# An antibody Fv against a helical face of a DUF2007 protein

A helical surface that mixes exposed hydrophobic side chains with carboxylates poses a chemical problem: a binder must displace water from the former without leaving the latter buried and unpaired. The site considered here, on a DUF2007 domain-containing protein from Alphaproteobacteria, presented such a mixture. All structures were modelled, and every effect on binding is a prediction rather than a measurement.

Target sequence: MQPVIRSNDPVELSFAQSVLFDAGIHCVLLDQHMSVLEGSIGAIPRRLCVADDDLDAARSLLRNAGLGVTA

Starting Fv: VH: EVQLVQSGAEVKKPGSSVKVSCKASGGSFNNYTISWVRQAPGQGLEWMGVIMLFKGFPNYAQKFQGRVTITADESTSTAYMELSSLRSEDTAVYYCARRDLEDGMRRVEYWGQGTLVTVSS VL: NFMLTQPHSVSESPGKTVTISCTRSSGSTKNGNFQWYQQRPGSAPTTVIYEASLRPSGVPDRFSGSIDSSSNSASLTISGLKTEDEADYYCQSFDIGEQLKVFGGGTKLTVL

In silico complex, binder last:
């Protein structure tokens, strides 16, 4: 599984999932769980991930839909 | 209950433009996509493009690239489709369709009533 | 570019079962899910199947969808046919290579 989008914008993530579902590409949204470790606070971006075999197709679809994808 | 109401039928001359509106009301979500699909008389459905309302970024089918402009006004919950350089082949019923982006709702589209655009020479 | 091929028309008697096929042409990478739409005369389309086999709320369970990956096709099956099921039915899939939604040509269902 490889990340194609890192984002905390729930609308952007829902749209990306919709694009991938329409294309029949399975995706998993991984929460980089916010961990309050020793007082640190920060929003680590969530990761929308696809199988390695789908990575290039997913990037192309999401990029053409106007979304920022991982390189 | 989501409801989409489109602007009324139009008669246009070749070479002109048409702008069809699609006003969304109801529903519990503020973020959705609006797609545009047309149907020529006696023909099937043809996808034209989509806009994500929150981002305002449209995506167009290649066939219509350069002639179609899809926009949205979040404050009025209204999407617009403008088709320029009209020709008789553009005579069709134009539909808008809404898909909500939040909360587990899966891929169900709500359709407007359709807008007949007639391009007569 | 792929095309979706549907029979032009099908007919069957009330109470019986009909199956409408939708075949994706070969020649490119096409992994899109299949959707099915019902359009009654003078009305907008409505979704009866999405993601190949799922029914929206309010669609009767006598509507079912299936996919045959070996023949790159989908089917809409309507059991217990009612006269109100008389409509045009469109399949739709996504062309990953062209990044656009593709509709089938539509199938006219007549309930005799």
């Amino acid at each position: 599984m490889q990340p194609v989008i890192r984002s905390n914008d729930p609308v952007e993530l829902s749209f990306a999932q919709s694009v991938l579902f329409d294309a029949g590409i399975h995706c998993v949204l991984l929460d980089q769980h916010m961990s309050v470790l020793e007082g640190s606070i920060g929003a680590i971006p969530r990761r929308l991930c696809v199988a390695d075999d789908d990575l290039d197709a997913a990037r192309s679809l999401l990029r053409n839909a106007g979304l920022g994808v991982t390189a | 209950e989501v409801q989409l109401v489109q602007s009324g039928a139009e008669v246009k001359k070749p070479g002109s433009s048409v702008k069809v509106s699609c006003k969304a009301s109801g529903g519990s979500f503020n973020n959705y996509t609006i797609s545009w699909v047309r149907q020529a008389p006696g023909q099937g459905l043809e996808w034209m493009g989509v806009i994500m309302l929150f981002k305002g970024f449209p995506n167009y089918a290649q066939k219509f690239q350069g002639r179609v402009t899809i926009t949205a006004d979040e404050s009025t919950s209204t999407a617009y489709m403008e088709l320029s350089s009209l020709r008789s082949e553009d005579t069709a019923v134009y539909y808008c369709a809404r898909r909500d982006l939040e909360d587990g709702m899966r891929r169900v589209e709500y359709w407007g009533q359709g807008t007949l655009v007639t391009v007569s020479s | 570019n792929f095309m979706l091929t549907q029979p032009h028309s099908v007919s069957e008697s009330p109470g019986k079962t009909v199956t409408i096929s939708c075949t994706r042409s070969s020649g490119s990478t096409k992994n899109g899910n299949f959707q099915w739409y019902q359009q009654r005369p003078g009305s907008a389309p409505t979704t009866v199947i999405y993601e190949a086999s799922l029914r929206p709320s309010g669609v009767p369970d006598r509507f079912s969808g299936s996919i045959d990956s070996s023949s790159n096709s989908a089917s809409l099956t309507i059991s217990g046919l009612k006269t109100e099921d008389e409509a045009d039915y469109y399949c739709q899939s996504f062309d990953i290579g062209e990044q656009l939604k593709v509709f089938g040509g539509g199938t006219k269902l007549t309930v005799l």

Numbering is sequential along each chain, without an antibody scheme, and binder residues are marked heavy or light. Each candidate was made from, and compared with, the best design so far, called the parent sequence.

## CDR-H2 and the neighbouring loops

Candidate 1 combined heavy Phe57Tyr, heavy Met105Arg and light Phe94Tyr. Heavy Phe57 had touched target Ala65 and Gly66, light Phe94 had met target Asp22, Ala23 and Leu61, and the methionine lacked a steady partner. The predicted outcome for target engagement was a loss. No reliable binding geometry emerged, so contacts could not explain it.

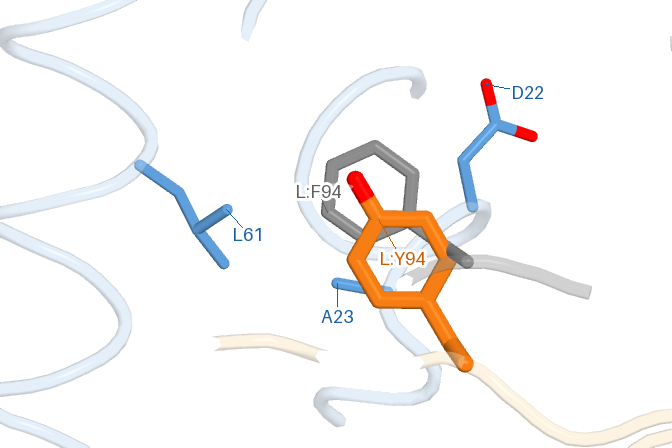
Light Phe94Tyr, with the old side chain in gray, the new in orange, and target Asp22, Ala23 and Leu61 in blue. These views use one predicted model apiece and draw its polar contacts as dashes; a bond that most other predictions lack is treated as absent in the text.

Candidate 2 carried heavy Met52Phe, Phe54Thr and Asp103Glu. The old residues had touched target Phe15, target Val11 and nothing consistently, respectively. This variant was predicted to bind more tightly and became the parent sequence. In a shifted pose, heavy Phe52 spanned target Phe15, Ser18, Val19 and Asp22, heavy Thr54 met target Ser14 and Phe15, and heavy Glu103 grazed target Gln17. A ring lying across successive helical turns plausibly helped, although no mutation was isolated.

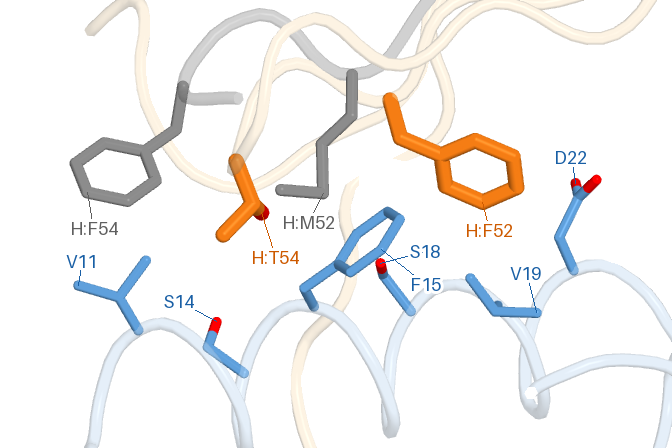
Heavy Met52Phe and Phe54Thr near target Val11, Ser14, Phe15, Ser18, Val19 and Asp22, with the old binder overlaid on the new pose.

Candidate 3 introduced heavy Thr33Ser and Phe52Ile with light Asn33Met and Ile96Leu. Besides the ring on the helix, these replaced heavy Thr33, which grazed target Asp22, and the light residues against target Gly24 and Ala57. It seemed that the mutations left predicted affinity far lower. The binder could not be placed reliably; isoleucine may have lacked the ring's reach.

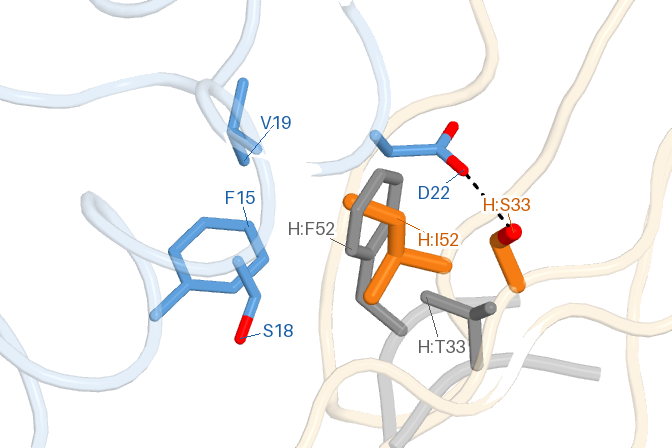
Heavy Phe52Ile and Thr33Ser beside target Phe15, Ser18, Val19 and Asp22.

Candidate 4 replaced the same ring through heavy Phe52Trp, adding heavy Phe57Ile at target Phe15 and Ala65, and light Ile96Pro at target Ala57. With these mutations, computed affinity fell. The pose moved, and the tryptophan hydrogen-bonded to target Asp22 but left Ser18. The isoleucine retained only target Ala65, while the proline met target Ala23 and Ile25. Poorer coverage of the helix may have outweighed the new contacts.

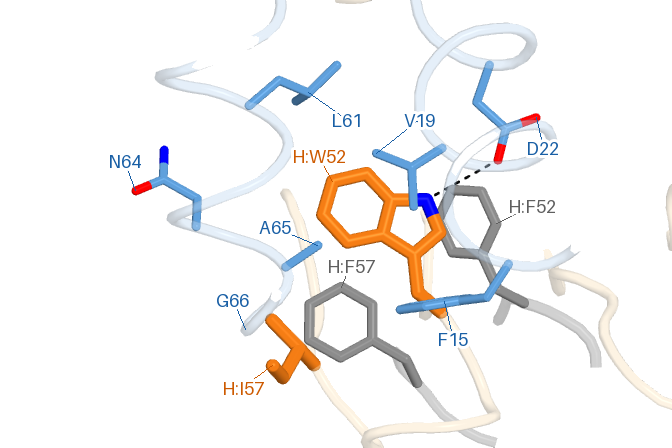
Heavy Phe52Trp and Phe57Ile near target Phe15, Val19, Asp22 and Ala65.

Candidate 5 comprised heavy Thr54Leu at target Ser14 and Phe15, heavy Arg106Gln at a position without steady contact, light Asn33Tyr at target Gly24, and light Phe94Tyr at target Ala23 and Leu61. Incorporating them was predicted to boost affinity, and all were carried forward. Heavy Leu54 added target Val11 and light Tyr33 added target Ala23, while the other mutated positions gained no partners. Broader nonpolar packing probably offset a lost hydrogen bond between heavy Asn31 and target Ser14.

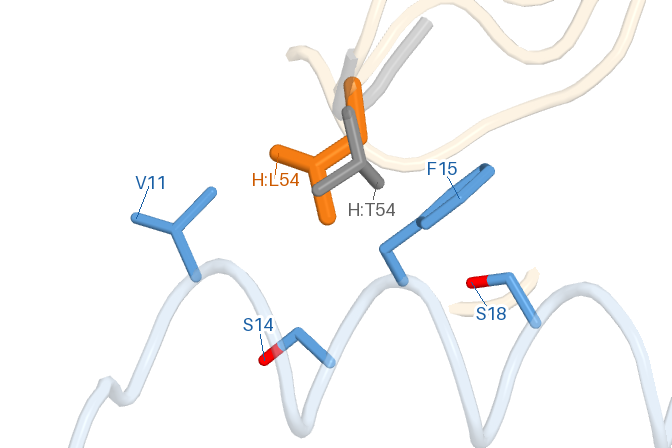
Heavy Thr54Leu beside target Val11, Ser14, Phe15 and Ser18.

## CDR-H3, CDR-L1 and the end of the target helix

Candidate 6 contained only heavy Leu101Phe, where leucine had rested on target Ser18. The modelled outcome for engagement was an improvement, and this became the parent sequence. The ring kept target Ser18 and extended to Phe21 and Asp22. The gain belonged to this mutation, most likely because a broad aromatic face covered more of the helix and reached another ring.

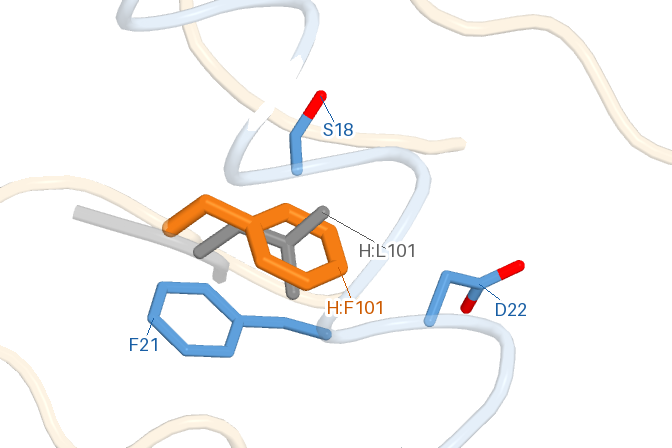
Heavy Leu101Phe beside target Ser18, Phe21 and Asp22.

Candidate 7 replaced that ring through heavy Phe101Ser, alongside light Asn31Arg, Tyr33Ile and Ile96Glu. The asparagine had brushed target Gly24, Asp53 and Asp54, the tyrosine had covered target Gly24, and the isoleucine had met target Ile25, Ala57 and Leu61. The variant was predicted to bind far less tightly than the parent sequence. Heavy Ser101 kept only target Ser18, and light Glu96 disengaged. Light Arg31 formed a salt bridge with target Asp54 and light Ile33 added target His26, but these apparently could not replace the lost hydrophobic packing.

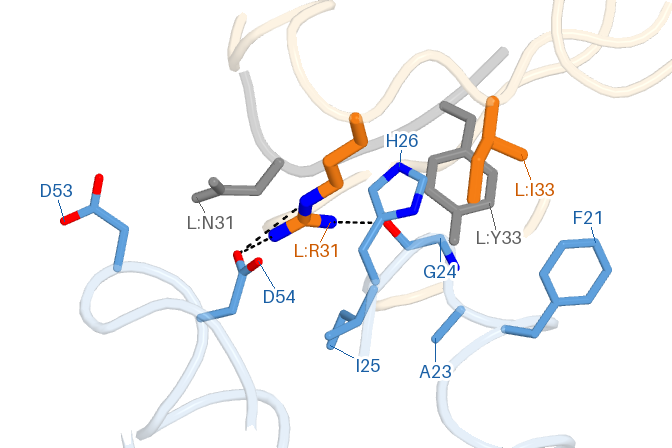
Light Tyr33Ile and Asn31Arg near target Gly24, His26, Asp53 and Asp54.

Candidate 8 carried light Lys30Arg, Gly32Phe, Tyr33Phe and Tyr94Phe. The lysine had paired with target Asp53, the glycine had no stable contact, and the tyrosines had touched target Gly24 and Ala23, respectively. These mutations seemed to leave predicted affinity about where it was, and the parent sequence was kept. The salt bridge moved to target Asp54, light Phe33 added target Ala23, light Phe94 added target Leu61, and light Phe32 found no partner. Neither tyrosine hydroxyl appeared essential.

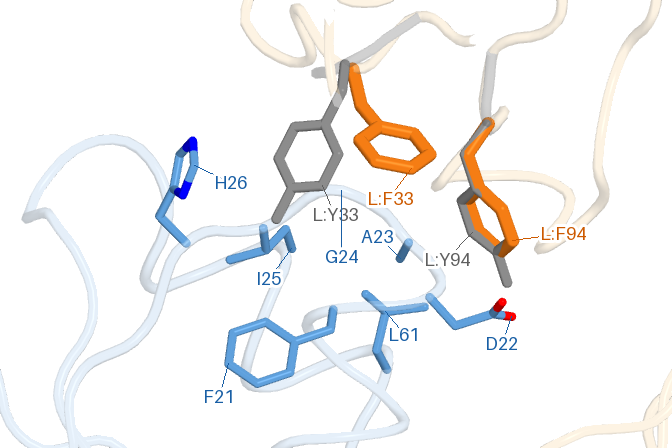
Light Tyr33Phe and Tyr94Phe near target Ala23, Gly24 and Leu61.

Candidate 9 joined heavy Phe101Ala and Arg107Phe to light Gly32Asn and Ile96Glu. Both heavy residues had touched target Phe21, the glycine was unengaged, and the isoleucine had covered target Ile25, Ala57 and Leu61. With these mutations, modelled affinity fell sharply. No dependable pose remained, although removing a ring and charging a hydrophobic contact were plausible causes.

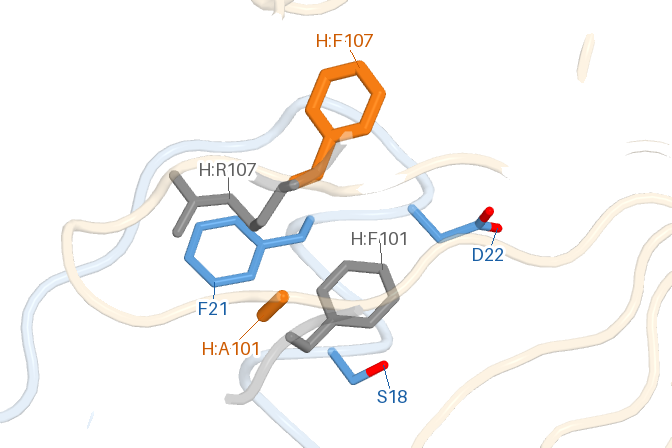
Heavy Phe101Ala and Arg107Phe beside target Ser18, Phe21 and Asp22.

## The helical face and the adjoining target loop

Candidate 10 combined heavy Phe52Asn, at the ring spanning target Phe15 to Asp22, with heavy Arg107Trp at target Phe21 and light Tyr94Met at target Ala23. The computed outcome for engagement was a large loss. The asparagine kept target Phe15 and hydrogen-bonded to the target Ala65 backbone, but gave up Ser18, Val19 and Asp22. The methionine held target Ala23, and the tryptophan added target Gln17 and Ser18, which apparently did not compensate for the missing ring.

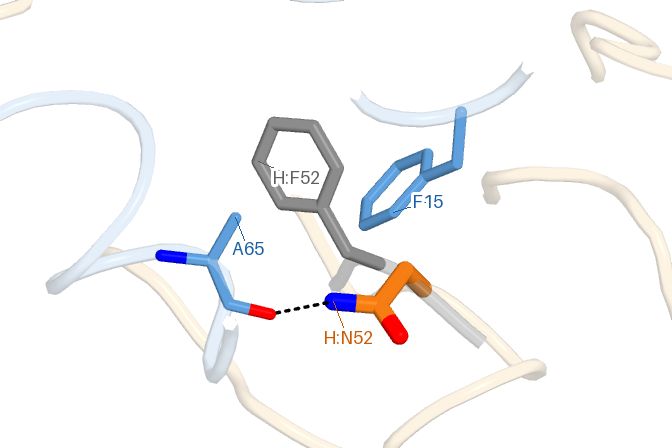
Heavy Phe52Asn near target Phe15 and Ala65, with the old binder overlaid on the new pose.

Candidate 11 introduced heavy Leu54Lys at target Val11, Ser14 and Phe15, with light Tyr33Asn, Tyr94Phe and Lys101Arg at target Gly24, Ala23 and Asp22, respectively. The variant was expected to bind much less tightly than the parent sequence. Heavy Lys54 only skimmed target Val11, and light Asn33 exchanged packing for hydrogen bonds to the backbone of target Phe21 and Asp22. Light Arg101 preserved the salt bridge and light Phe94 added target Leu61, so lost packing at heavy 54 and light 33 was the likelier cause.

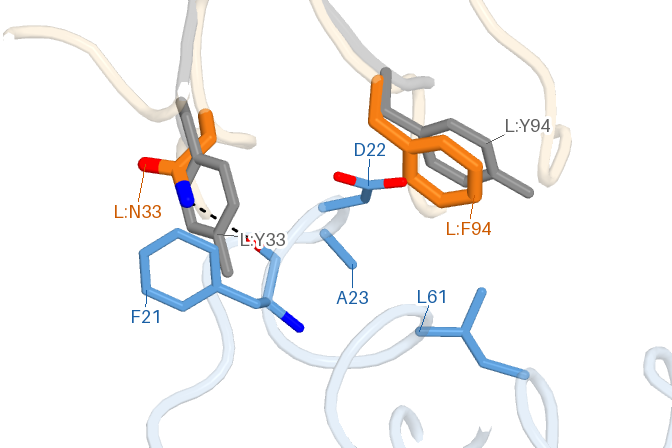
Light Tyr33Asn and Tyr94Phe near target Phe21, Asp22, Ala23 and Leu61, with the old binder overlaid on the new pose.

Candidate 12 comprised heavy Phe52Gln and Lys55Val, both at residues touching target Phe15, and light Tyr33Trp at target Gly24. It appeared that they left computed affinity much lower. The complex was too uncertain to interpret, though a flexible amide would probably cover the helix less well than phenylalanine.

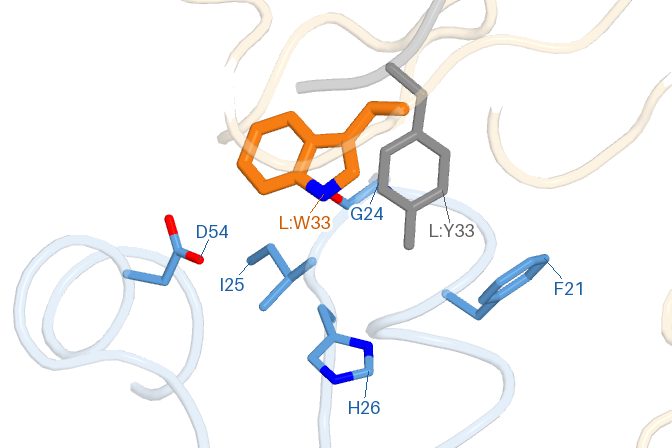
Light Tyr33Trp near target Phe21, Gly24, Ile25, His26 and Asp54.

Candidate 13 carried heavy Phe52Tyr on the helical face, heavy Arg107Ser at target Phe21, light Tyr33Phe at target Gly24, and light Gly97Ser at an unengaged position. With this set, predicted affinity declined. Like tryptophan before it, heavy Tyr52 hydrogen-bonded to target Asp22 and lost Ser18. Light Phe33 added target Ala23, and neither serine held a contact. The added hydroxyl at heavy 52, the lost packing on target Phe21, or both may have been responsible.

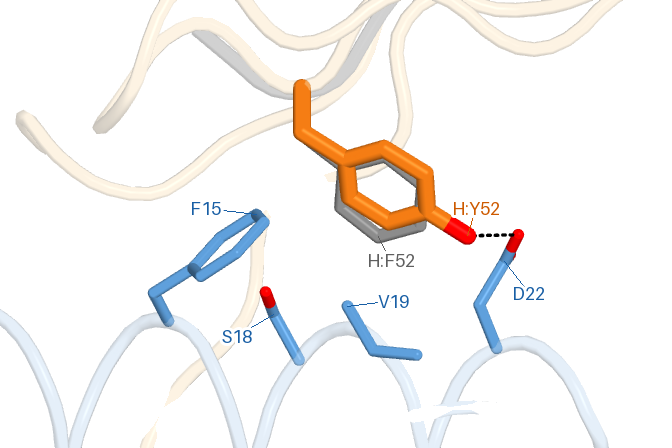
Heavy Phe52Tyr beside target Phe15, Ser18, Val19 and Asp22.

Candidate 14 combined light Asn31Ser, Tyr33Arg and Tyr94His. The asparagine had made only glancing contacts, while the tyrosines lay on target Gly24 and Ala23. Incorporating these mutations was predicted to reduce affinity. The serine disengaged, the arginine kept target Gly24 and hydrogen-bonded to its backbone, and the histidine kept target Ala23. These contacts explained little, although light Gln99 also lost its packing against target Asn64.

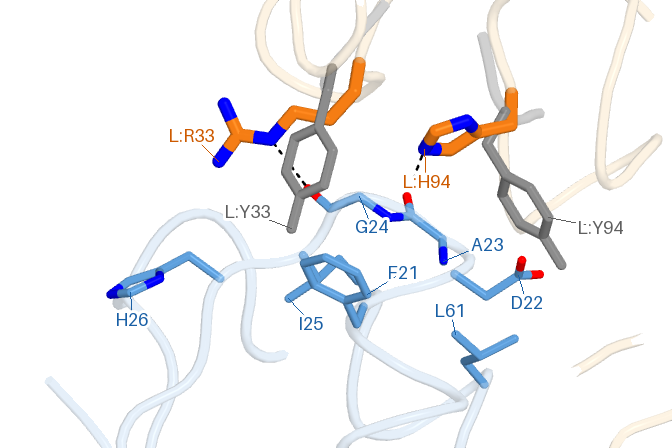
Light Tyr33Arg and Tyr94His near target Asp22, Ala23, Gly24 and Leu61.

## CDR-L3 and CDR-H3 across the two helices

Candidate 15 contained only light Gln99Leu. The glutamine had lain against target Leu61 and Asn64, hydrogen-bonding to the latter. The predicted outcome for engagement was a loss. Leucine retained only target Leu61, suggesting that the amide's pairing with Asn64 was worth more than added hydrophobicity.

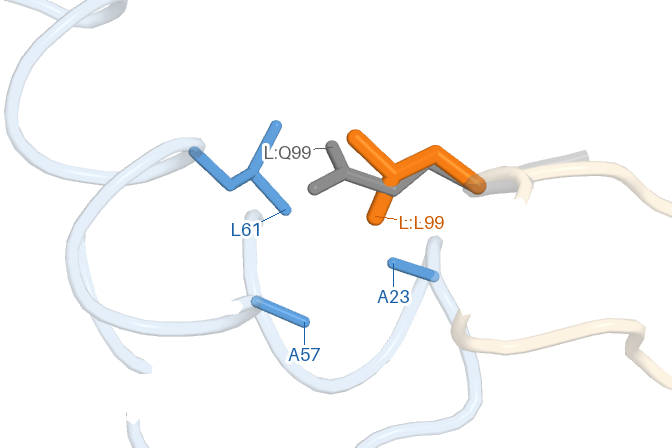
Light Gln99Leu near target Ala23, Ala57 and Leu61, with the old binder overlaid on the new pose.

Candidate 16 introduced heavy Arg99Leu at a salt bridge with target Asp22, light Tyr33Thr at target Gly24, and light Ile96Leu at target Ile25, Ala57 and Leu61. The variant was modelled as binding far less tightly than the parent sequence. In an altered pose, heavy Leu99 met target Phe21, light Thr33 scarcely reached target Gly24, and light Leu96 kept only target Ala57. Depriving the carboxylate of a positive partner probably compounded the thinner packing.

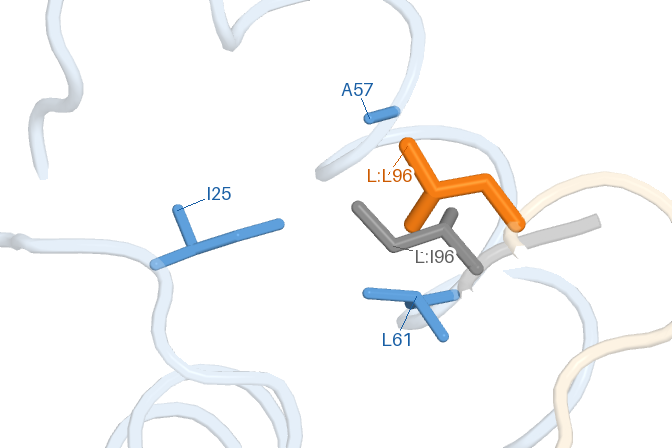
Light Ile96Leu beside target Ile25, Ala57 and Leu61.

Candidate 17 joined heavy Lys55Trp and Arg107Val, at target Phe15 and Phe21 respectively, to light Tyr94Gln at target Ala23 and light Gln99Met at target Leu61 and Asn64. Together they seemed to leave predicted affinity far lower. Without a trustworthy pose, the cause could not be assigned.

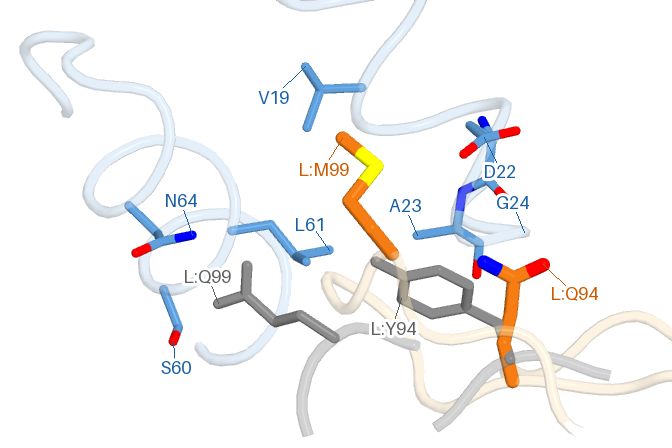
Light Gln99Met and Tyr94Gln near target Ala23, Ser60, Leu61 and Asn64, with the variant overlaid on the parent pose.

Candidate 18 combined heavy Arg99Tyr at the salt bridge with target Asp22, heavy Phe101Glu at target Ser18, Phe21 and Asp22, and light Tyr33Trp at target Gly24. With these mutations, computed affinity fell steeply. No credible arrangement was found, but removing a positive charge and adding a negative one near target Asp22 would be expected to cause repulsion.

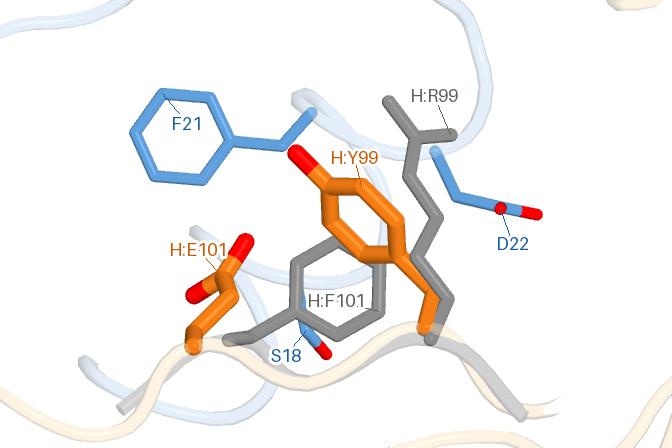
Heavy Phe101Glu and Arg99Tyr near target Ser18, Phe21 and Asp22, with the variant overlaid on the parent pose.

## The whole interface

Candidate 6 was the best design overall, with a confidently modelled interface and far better predicted binding than the start. It carried heavy Met52Phe, Phe54Leu (by way of threonine), Leu101Phe, Asp103Glu and Arg106Gln, with light Asn33Tyr and Phe94Tyr.

Final Fv: VH: EVQLVQSGAEVKKPGSSVKVSCKASGGSFNNYTISWVRQAPGQGLEWMGVIFLLKGFPNYAQKFQGRVTITADESTSTAYMELSSLRSEDTAVYYCARRDFEEGMQRVEYWGQGTLVTVSS VL: NFMLTQPHSVSESPGKTVTISCTRSSGSTKNGYFQWYQQRPGSAPTTVIYEASLRPSGVPDRFSGSIDSSSNSASLTISGLKTEDEADYYCQSYDIGEQLKVFGGGTKLTVL

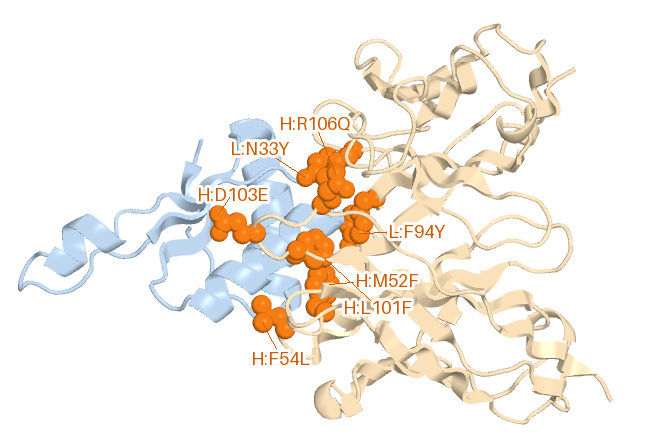
The final complex, with the target in pale blue, the binder in pale orange, and side chains that differ from the start as orange spheres.

The predictions favored nonpolar coverage of the target helix from Val11 to Asp22, with phenylalanine at heavy 52, 57 and 101 and leucine at heavy 54, flanked by heavy Lys55 and Arg107. They also favored keeping heavy Arg99 and light Lys101 paired with target Asp22. On the light chain, they favored tyrosine or phenylalanine at 33 and 94 over target Gly24 and Ala23, isoleucine at 96 against target Ile25, Ala57 and Leu61, and glutamine at 99 for target Asn64.

Only heavy Phe101 and light Gln99 were tested in isolation, so the other preferences remain inferences from combined mutations. Within that limit, the predictions argued against smaller, more polar or bulkier replacements for heavy Phe52, small or acidic residues at heavy 101, charge at heavy 54 or light 96, and loss of the charge at heavy 99 or the amide at light 99. New hydrogen bonds and peripheral salt bridges did not rescue predicted affinity in candidates that gave up this packing.